Side-chain swaps in a minibinder for a mycobacterial recombinase domain

Our target was a resolvase/invertase-type recombinase catalytic domain-containing protein from Mycobacteriaceae: MTCILGYAAASAVGQNLEGQLAALSAEGVDPRRVFTDRVSETADRARAGLYAMLSYARSGDTVIVVALDRLGRSTAEVTRTIADLTDRGLRLRALREGLDTGTATGRVVAGILRGLAELDLQPHREPS

Our starting point was this 84-residue minibinder: SLARRRGRKESRREVEEIVRKIARDFRIYAEGRVTPELQEIFDLLDELIDSVDHPDYRRRFGEVYTEFVRKTFEYFDMVARALQ

Computed backbone of the complex, before any changes:
Amino acid sequence: MTCILGYAAASAVGQNLEGQLAALSAEGVDPRRVFTDRVSETADRARAGLYAMLSYARSGDTVIVVALDRLGRSTAEVTRTIADLTDRGLRLRALREGLDTGTATGRVVAGILRGLAELDLQPHREPS
Amino acid sequence: SLARRRGRKESRREVEEIVRKIARDFRIYAEGRVTPELQEIFDLLDELIDSVDHPDYRRRFGEVYTEFVRKTFEYFDMVARALQ
């Protein structure tokens, strides 16, 4: 049996969690299966909720977020997170962007984003 | 500086292969329907490939890569709106 999970993150610029939780509930996500983070500028315990969700998730599960930018603070972090979800066999739905990696078109998009994540890692692997 | 040129060639080969894989995925996505917006993405991908041999590789690749990423997200946002 596959599960539908929700993820919400309050960014350092003050997006509230309550609005995200309401949007996820409107999509039918069980509030007991919504994982949350408050991502501060210090980021000492960054995204513990995301990693708890990944530990709970099983291949074939769906993750719903209100927007892709909830998955990271930068384009690089967002693409790496999407690649990780894809590698784990998780279907991602991002409501604002209308992305659904469970569709044929969405799988190709996920592959493109995975490629972007690979390109981003190349500079970080060559410290002088 | 043969060692630097060899190291740059192997790193260039890895980057080039990743970019070519992305280009293939975009072609699959397009299914023969190349809009002006998608053509712009293909042009940027070609520039990324060309940049790996450029003497000013870091700067040129970085500038084109930034624009390519921005256009890719804009393209998918545009496609999402059309499907509503």

The site centered on a largely nonpolar, helical stretch of the target, from about T105 to L119. The binder's first helix lay along it with V15, I18, V19, I22, D25, F26 and Y29, while its third helix met the target through Y65, F68, F73, F76 and A80. All structures and binding effects here came from computation rather than measurement. Each design was compared with the best one so far, which I'll call the reference.

With F61E+F76M introduced, the binder's predicted affinity fell. Its F61 had grazed target L119, and its F76 had rested on target V109 and I112. The variant could not be placed reliably. A charge beside leucine or the loss of an aromatic ring might have been responsible, but the two swaps were not separated.

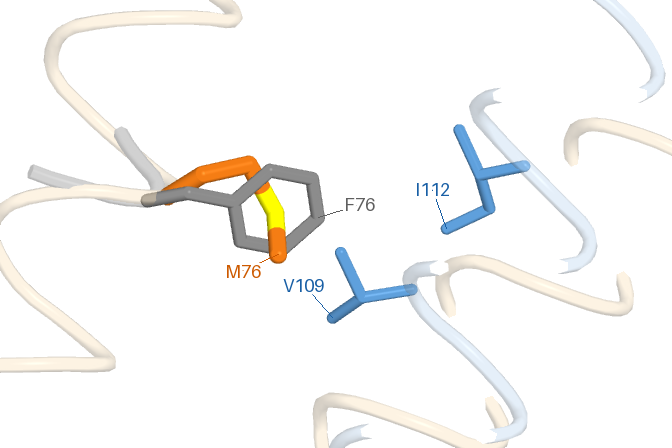
F76M near target V109 and I112, with the variant laid onto the reference pose, the old side chain gray, the new one orange and target residues blue. These views use one predicted model apiece and draw its polar contacts as dashes; the discussion ignores those that don't recur across predictions.

Per the model, I22F probably impaired recognition of the target severely. Binder I22 had sat against target G115 and L119, and no dependable pose emerged with phenylalanine. Glycine lets a neighboring helix come very close, so the ring may have lacked room.

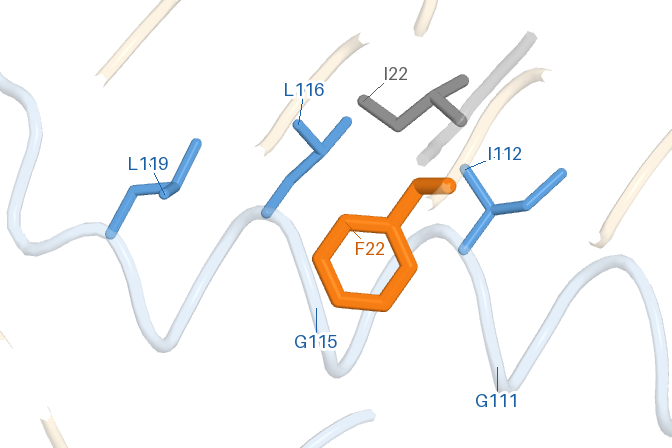
I22F with target G111, I112, G115, L116 and L119.

For D25Y+Y65N, the computed binding verdict was strongly unfavorable. Binder D25 had touched target I112, while binder Y65 had leaned on target L119 and hydrogen-bonded to the backbone of L116. Asparagine was plausibly too short to do the same, although the pose was uncertain and either swap could have mattered.

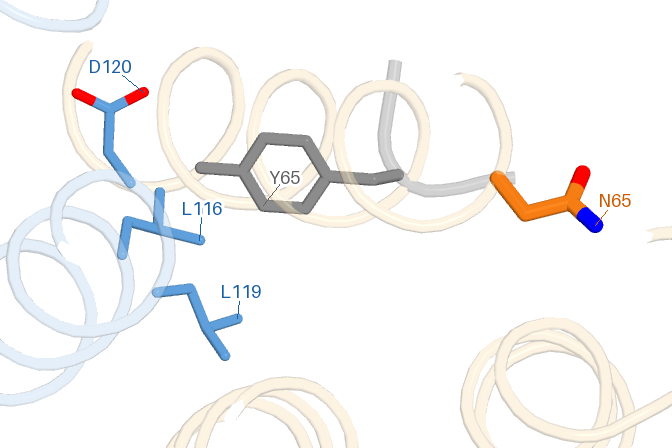
Y65N, laid onto the reference pose, near target L116, L119 and D120.

The next change was V19K, and the modelled hold on the target was far looser. Binder V19 had nestled against target L119. There was no trustworthy pose to inspect, but a long, charged lysine presumably suited that nonpolar spot poorly.

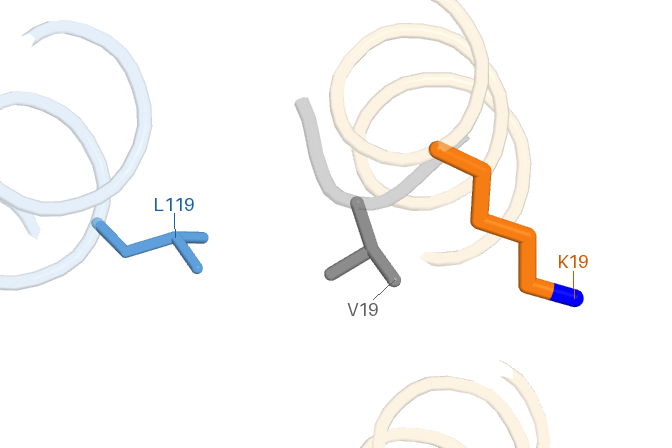
V19K, laid onto the reference pose, beside target L119.

Should the binder carry Y29Q, the prediction went, its affinity would fall. Its Y29 had covered target T105, V108 and V109. Glutamine left the pose unresolved, perhaps because a flexible amide could not replace a broad ring on that patch.

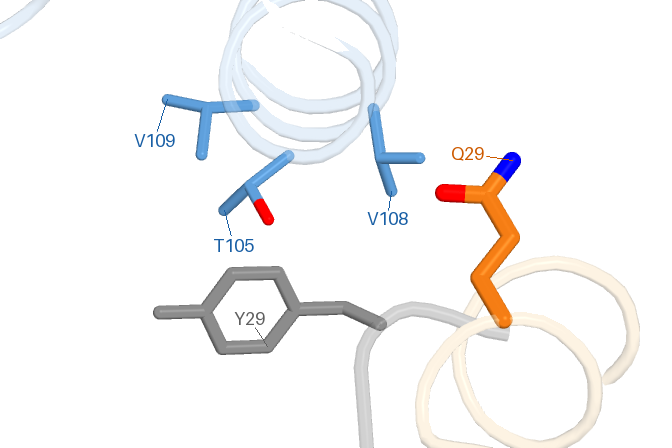
Y29Q, laid onto the reference pose, near target T105, V108 and V109.

With F61Y in place, predicted affinity rose. Where phenylalanine had only brushed target L119, tyrosine hydrogen-bonded to its backbone and packed against both L119 and P123. Binder I28 also reached target V108, and binder Y57 reached target E126, so the benefit may have extended beyond the added hydroxyl. This design became the reference.

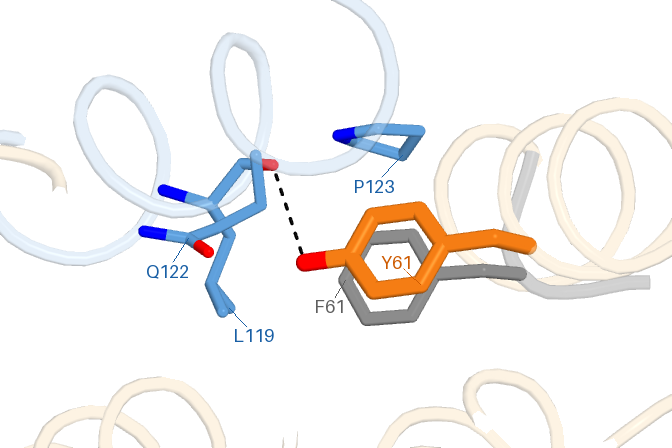
F61Y with target L119, Q122 and P123, the old binder laid onto the new pose.

According to the model, V15I+I22L probably did great harm to recognition. The binder shifted: its position 15 moved from target Q122 to G115, E118 and L119, and its position 22 from target G115 and L119 to V108, G111 and I112. Other contacts formed, but binder I18 lost target G115 and L119. Both swaps kept nonpolar side chains, which suggested that shape mattered at one or both positions.

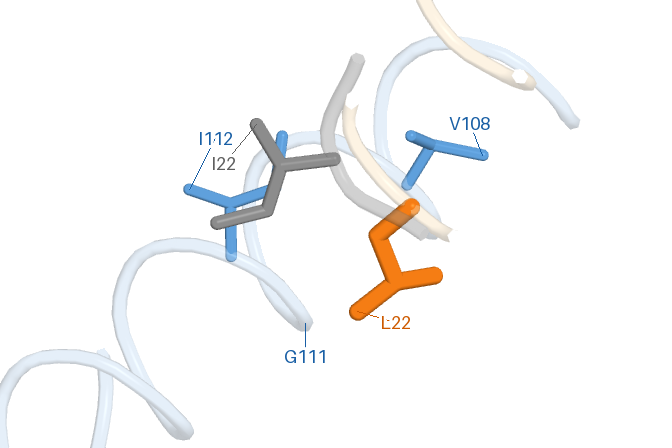
I22L with target V108, G111 and I112, the old binder laid onto the new pose.

For R6A, the predicted binding verdict was neutral. Neither arginine nor alanine at this binder loop position kept a lasting contact with the target, and the swap was not carried forward.

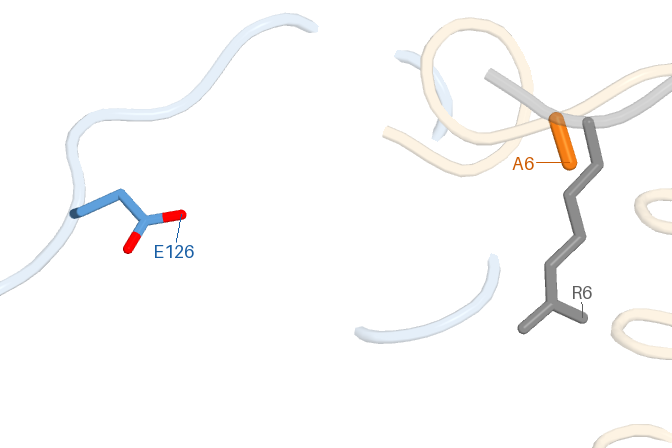
R6A with target E126.

Then came I18H, with a much looser computed hold. Binder I18 had lain across target G115, E118 and L119. Histidine kept E118 and L119 but not G115, and binder V15 lost target Q122. The more polar ring may have given up nonpolar packing without offering anything in return.

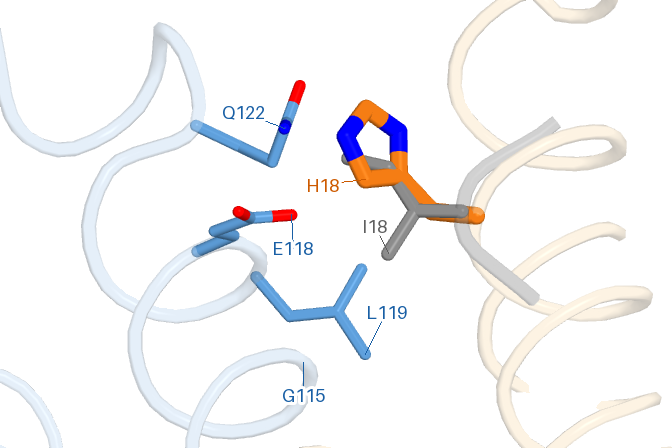
I18H with target G115, E118, L119 and Q122.

If the binder carried T72K, its affinity was expected to fall sharply. Threonine had skimmed target I112 and L116. Lysine pressed on L116, and binder Y57 lost target E126. The likely cost was bringing a charge against a hydrophobic surface.

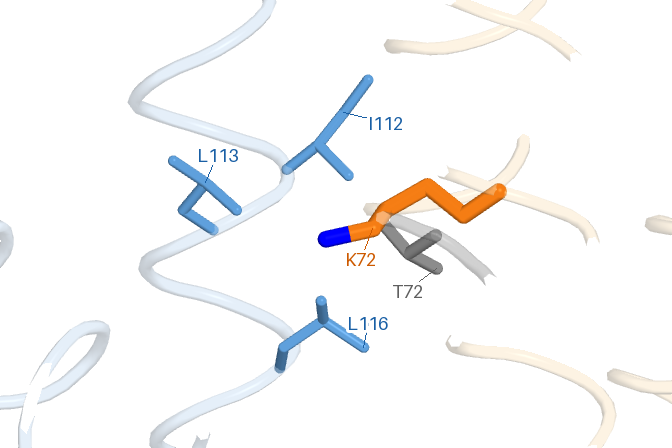
T72K with target I112, L113 and L116.

With E10L+R70D introduced, modelled affinity rose. Neither original residue had engaged the target steadily. Now binder L10, in a loop, packed against target L119, and binder D70, on the third helix, hydrogen-bonded to target T75. The pose shifted, bringing binder Y57 and Y61 onto target L121, while binder V15 left target Q122 and Y57 left target E126. Either swap could have helped, and both entered the reference.

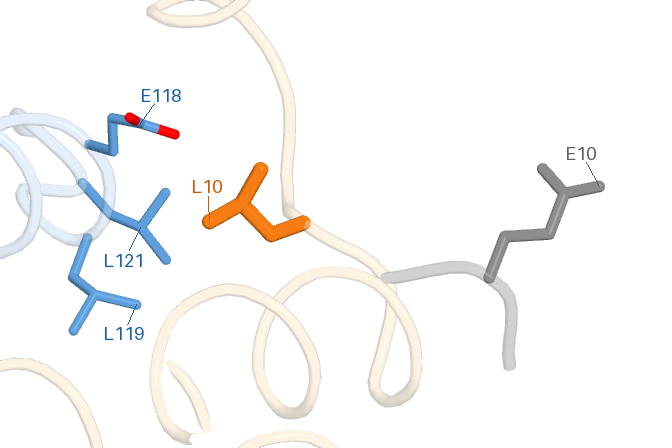
E10L with target E118, L119 and L121, the old binder laid onto the new pose.

Per the model, I18K probably left recognition intact. Like histidine, lysine kept target E118 and L119 and lost G115, but it also formed a salt bridge with E118, which may have paid for the lost packing. Binder L2 came away from that glutamate. The reference kept isoleucine.

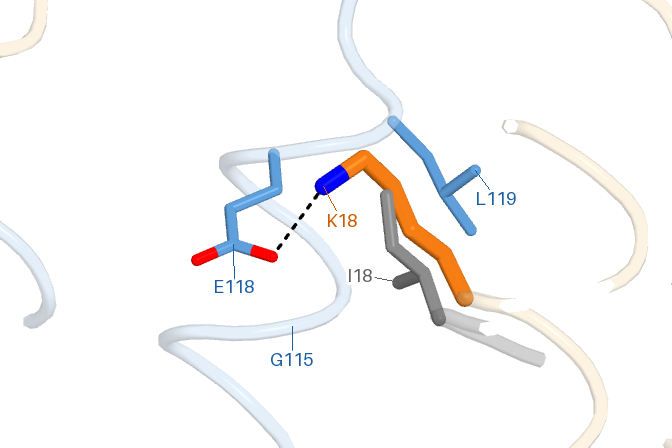
I18K with target G115, E118 and L119.

For L10F+Y65L, the computed binding verdict was heavily unfavorable. Binder L10 had touched target L119, and binder Y65 had met target L116, L119 and D120, with its hydrogen bond to the L116 backbone. Neither replacement held a steady contact. The binder moved, and its L2, I18 and I28 lost contacts too.

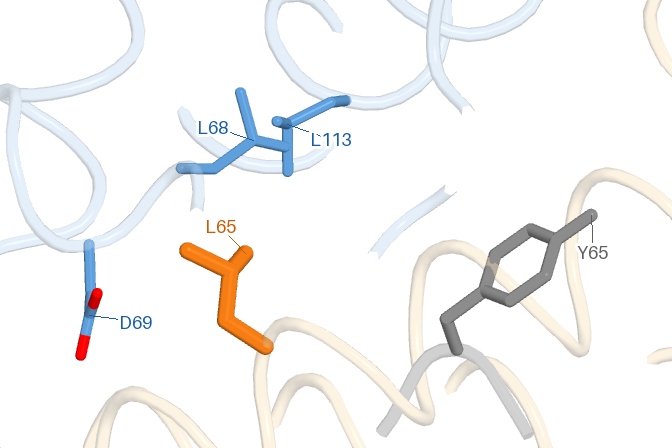
Y65L with target L68, D69 and L113, the old binder laid onto the new pose.

The next change was F68L, and the predicted hold was tighter. Both side chains at this third-helix position rested on target L116, but binder F73 now also reached the target's own L68. Perhaps the smaller residue let the helix settle more comfortably. This swap joined the reference.

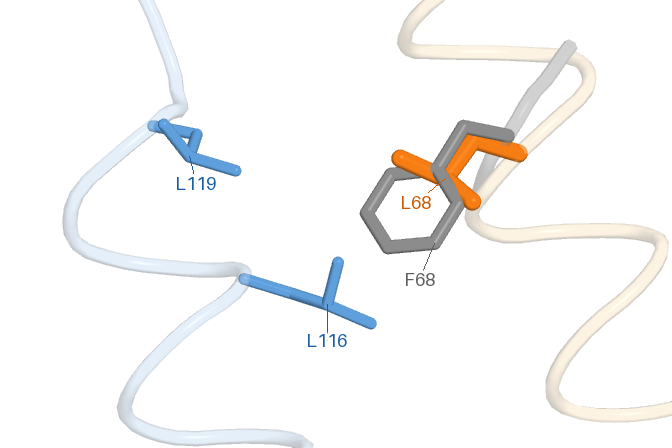
F68L with target L116 and L119.

Should the binder carry L10F alone, the model said, its affinity would hold steady. Phenylalanine kept leucine's contact with target L119 and added L121, but was not adopted. That pointed to Y65L as the likelier cause of the paired design's decline, although the reference had changed in between.

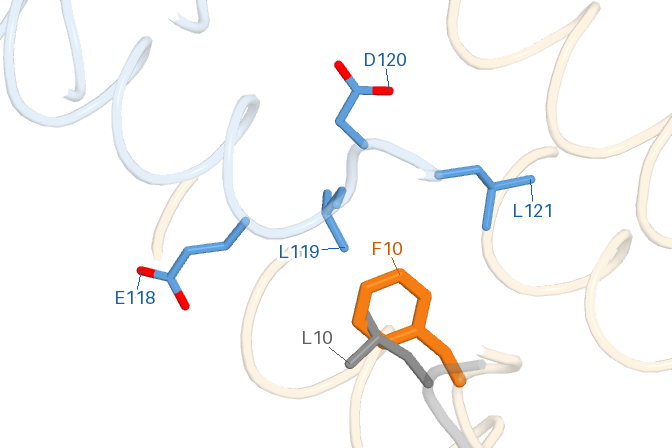
L10F with target E118, L119, D120 and L121.

With Y61V introduced, computed affinity stayed about level. Valine retained target L121 but gave up both the packing and the backbone hydrogen bond at L119, which binder L10 also stopped touching. The contacts did not explain this tolerance, but that hydrogen bond appeared dispensable in this setting. Tyrosine stayed in the reference.

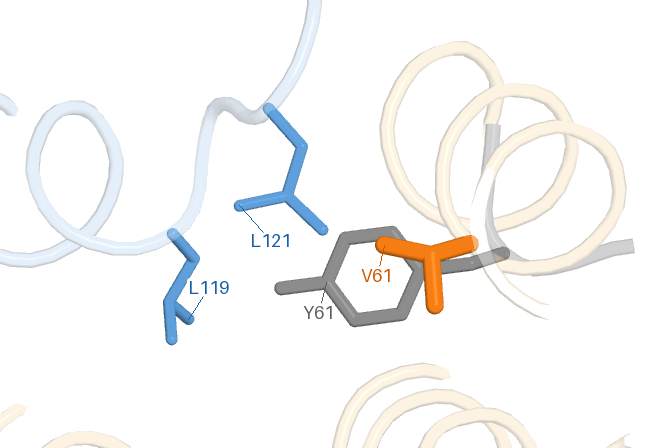
Y61V with target L119 and L121.

By the model's account, Y29F+R58A probably preserved recognition. Binder F29 covered target T105 and V109 as tyrosine had, suggesting that the ring mattered more than its hydroxyl. At binder position 58, only a glancing touch on target L121 disappeared. Neither swap was kept.

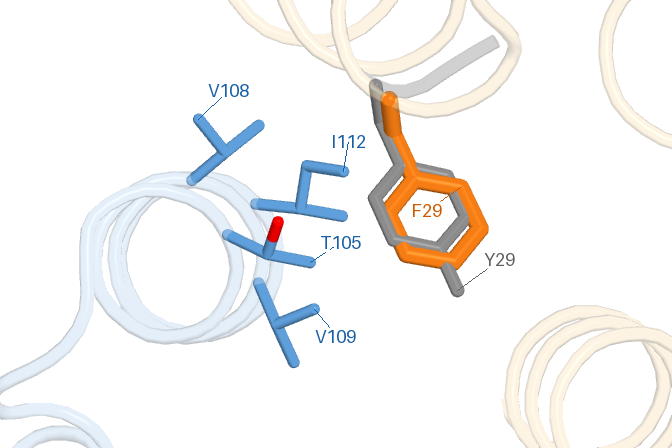
Y29F with target T105, V108, V109 and I112.

The best design overall therefore carried E10L+F61Y+F68L+R70D. It had a confidently modelled interface and was predicted to bind far better than the start: SLARRRGRKLSRREVEEIVRKIARDFRIYAEGRVTPELQEIFDLLDELIDSVDHPDYRRRYGEVYTELVDKTFEYFDMVARALQ

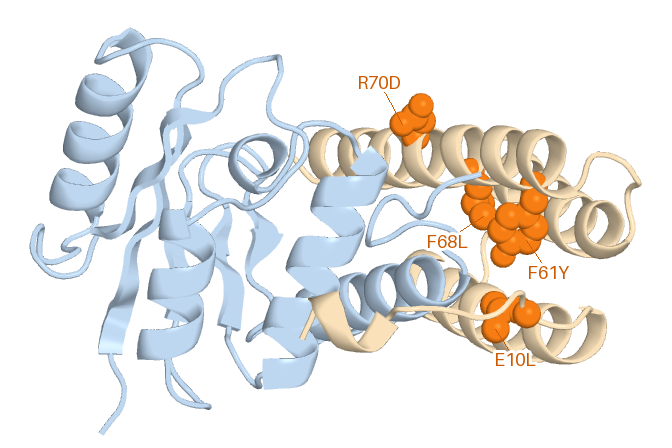
The final complex, with the target pale blue, the binder pale orange and side chains that differ from the start as orange spheres.

So what did this target want? The predictions favored close-fitting, mostly nonpolar cover over target V109, I112, G115, L116 and L119. On the binder's first helix, that meant keeping V15, V19 and I22, an aromatic ring at 29, and at 18 either isoleucine or a lysine able to pair with target E118. On the third helix, they favored Y65 reaching the backbone of target L116 and leucine over phenylalanine at 68, with binder F73 and F76 covering nearby nonpolar surface. Binder position 61 did better with tyrosine than phenylalanine, though valine later served about as well. Leucine at binder position 10 and aspartate at 70 were favored as a pair, and phenylalanine was also tolerated at 10.

The predictions argued against lysine at binder positions 19 and 72, histidine at 18, phenylalanine at 22 and glutamine at 29. They also disfavored F61E+F76M, both designs that shortened Y65, and even the mild-looking V15I+I22L, which shifted the binder along the target helix.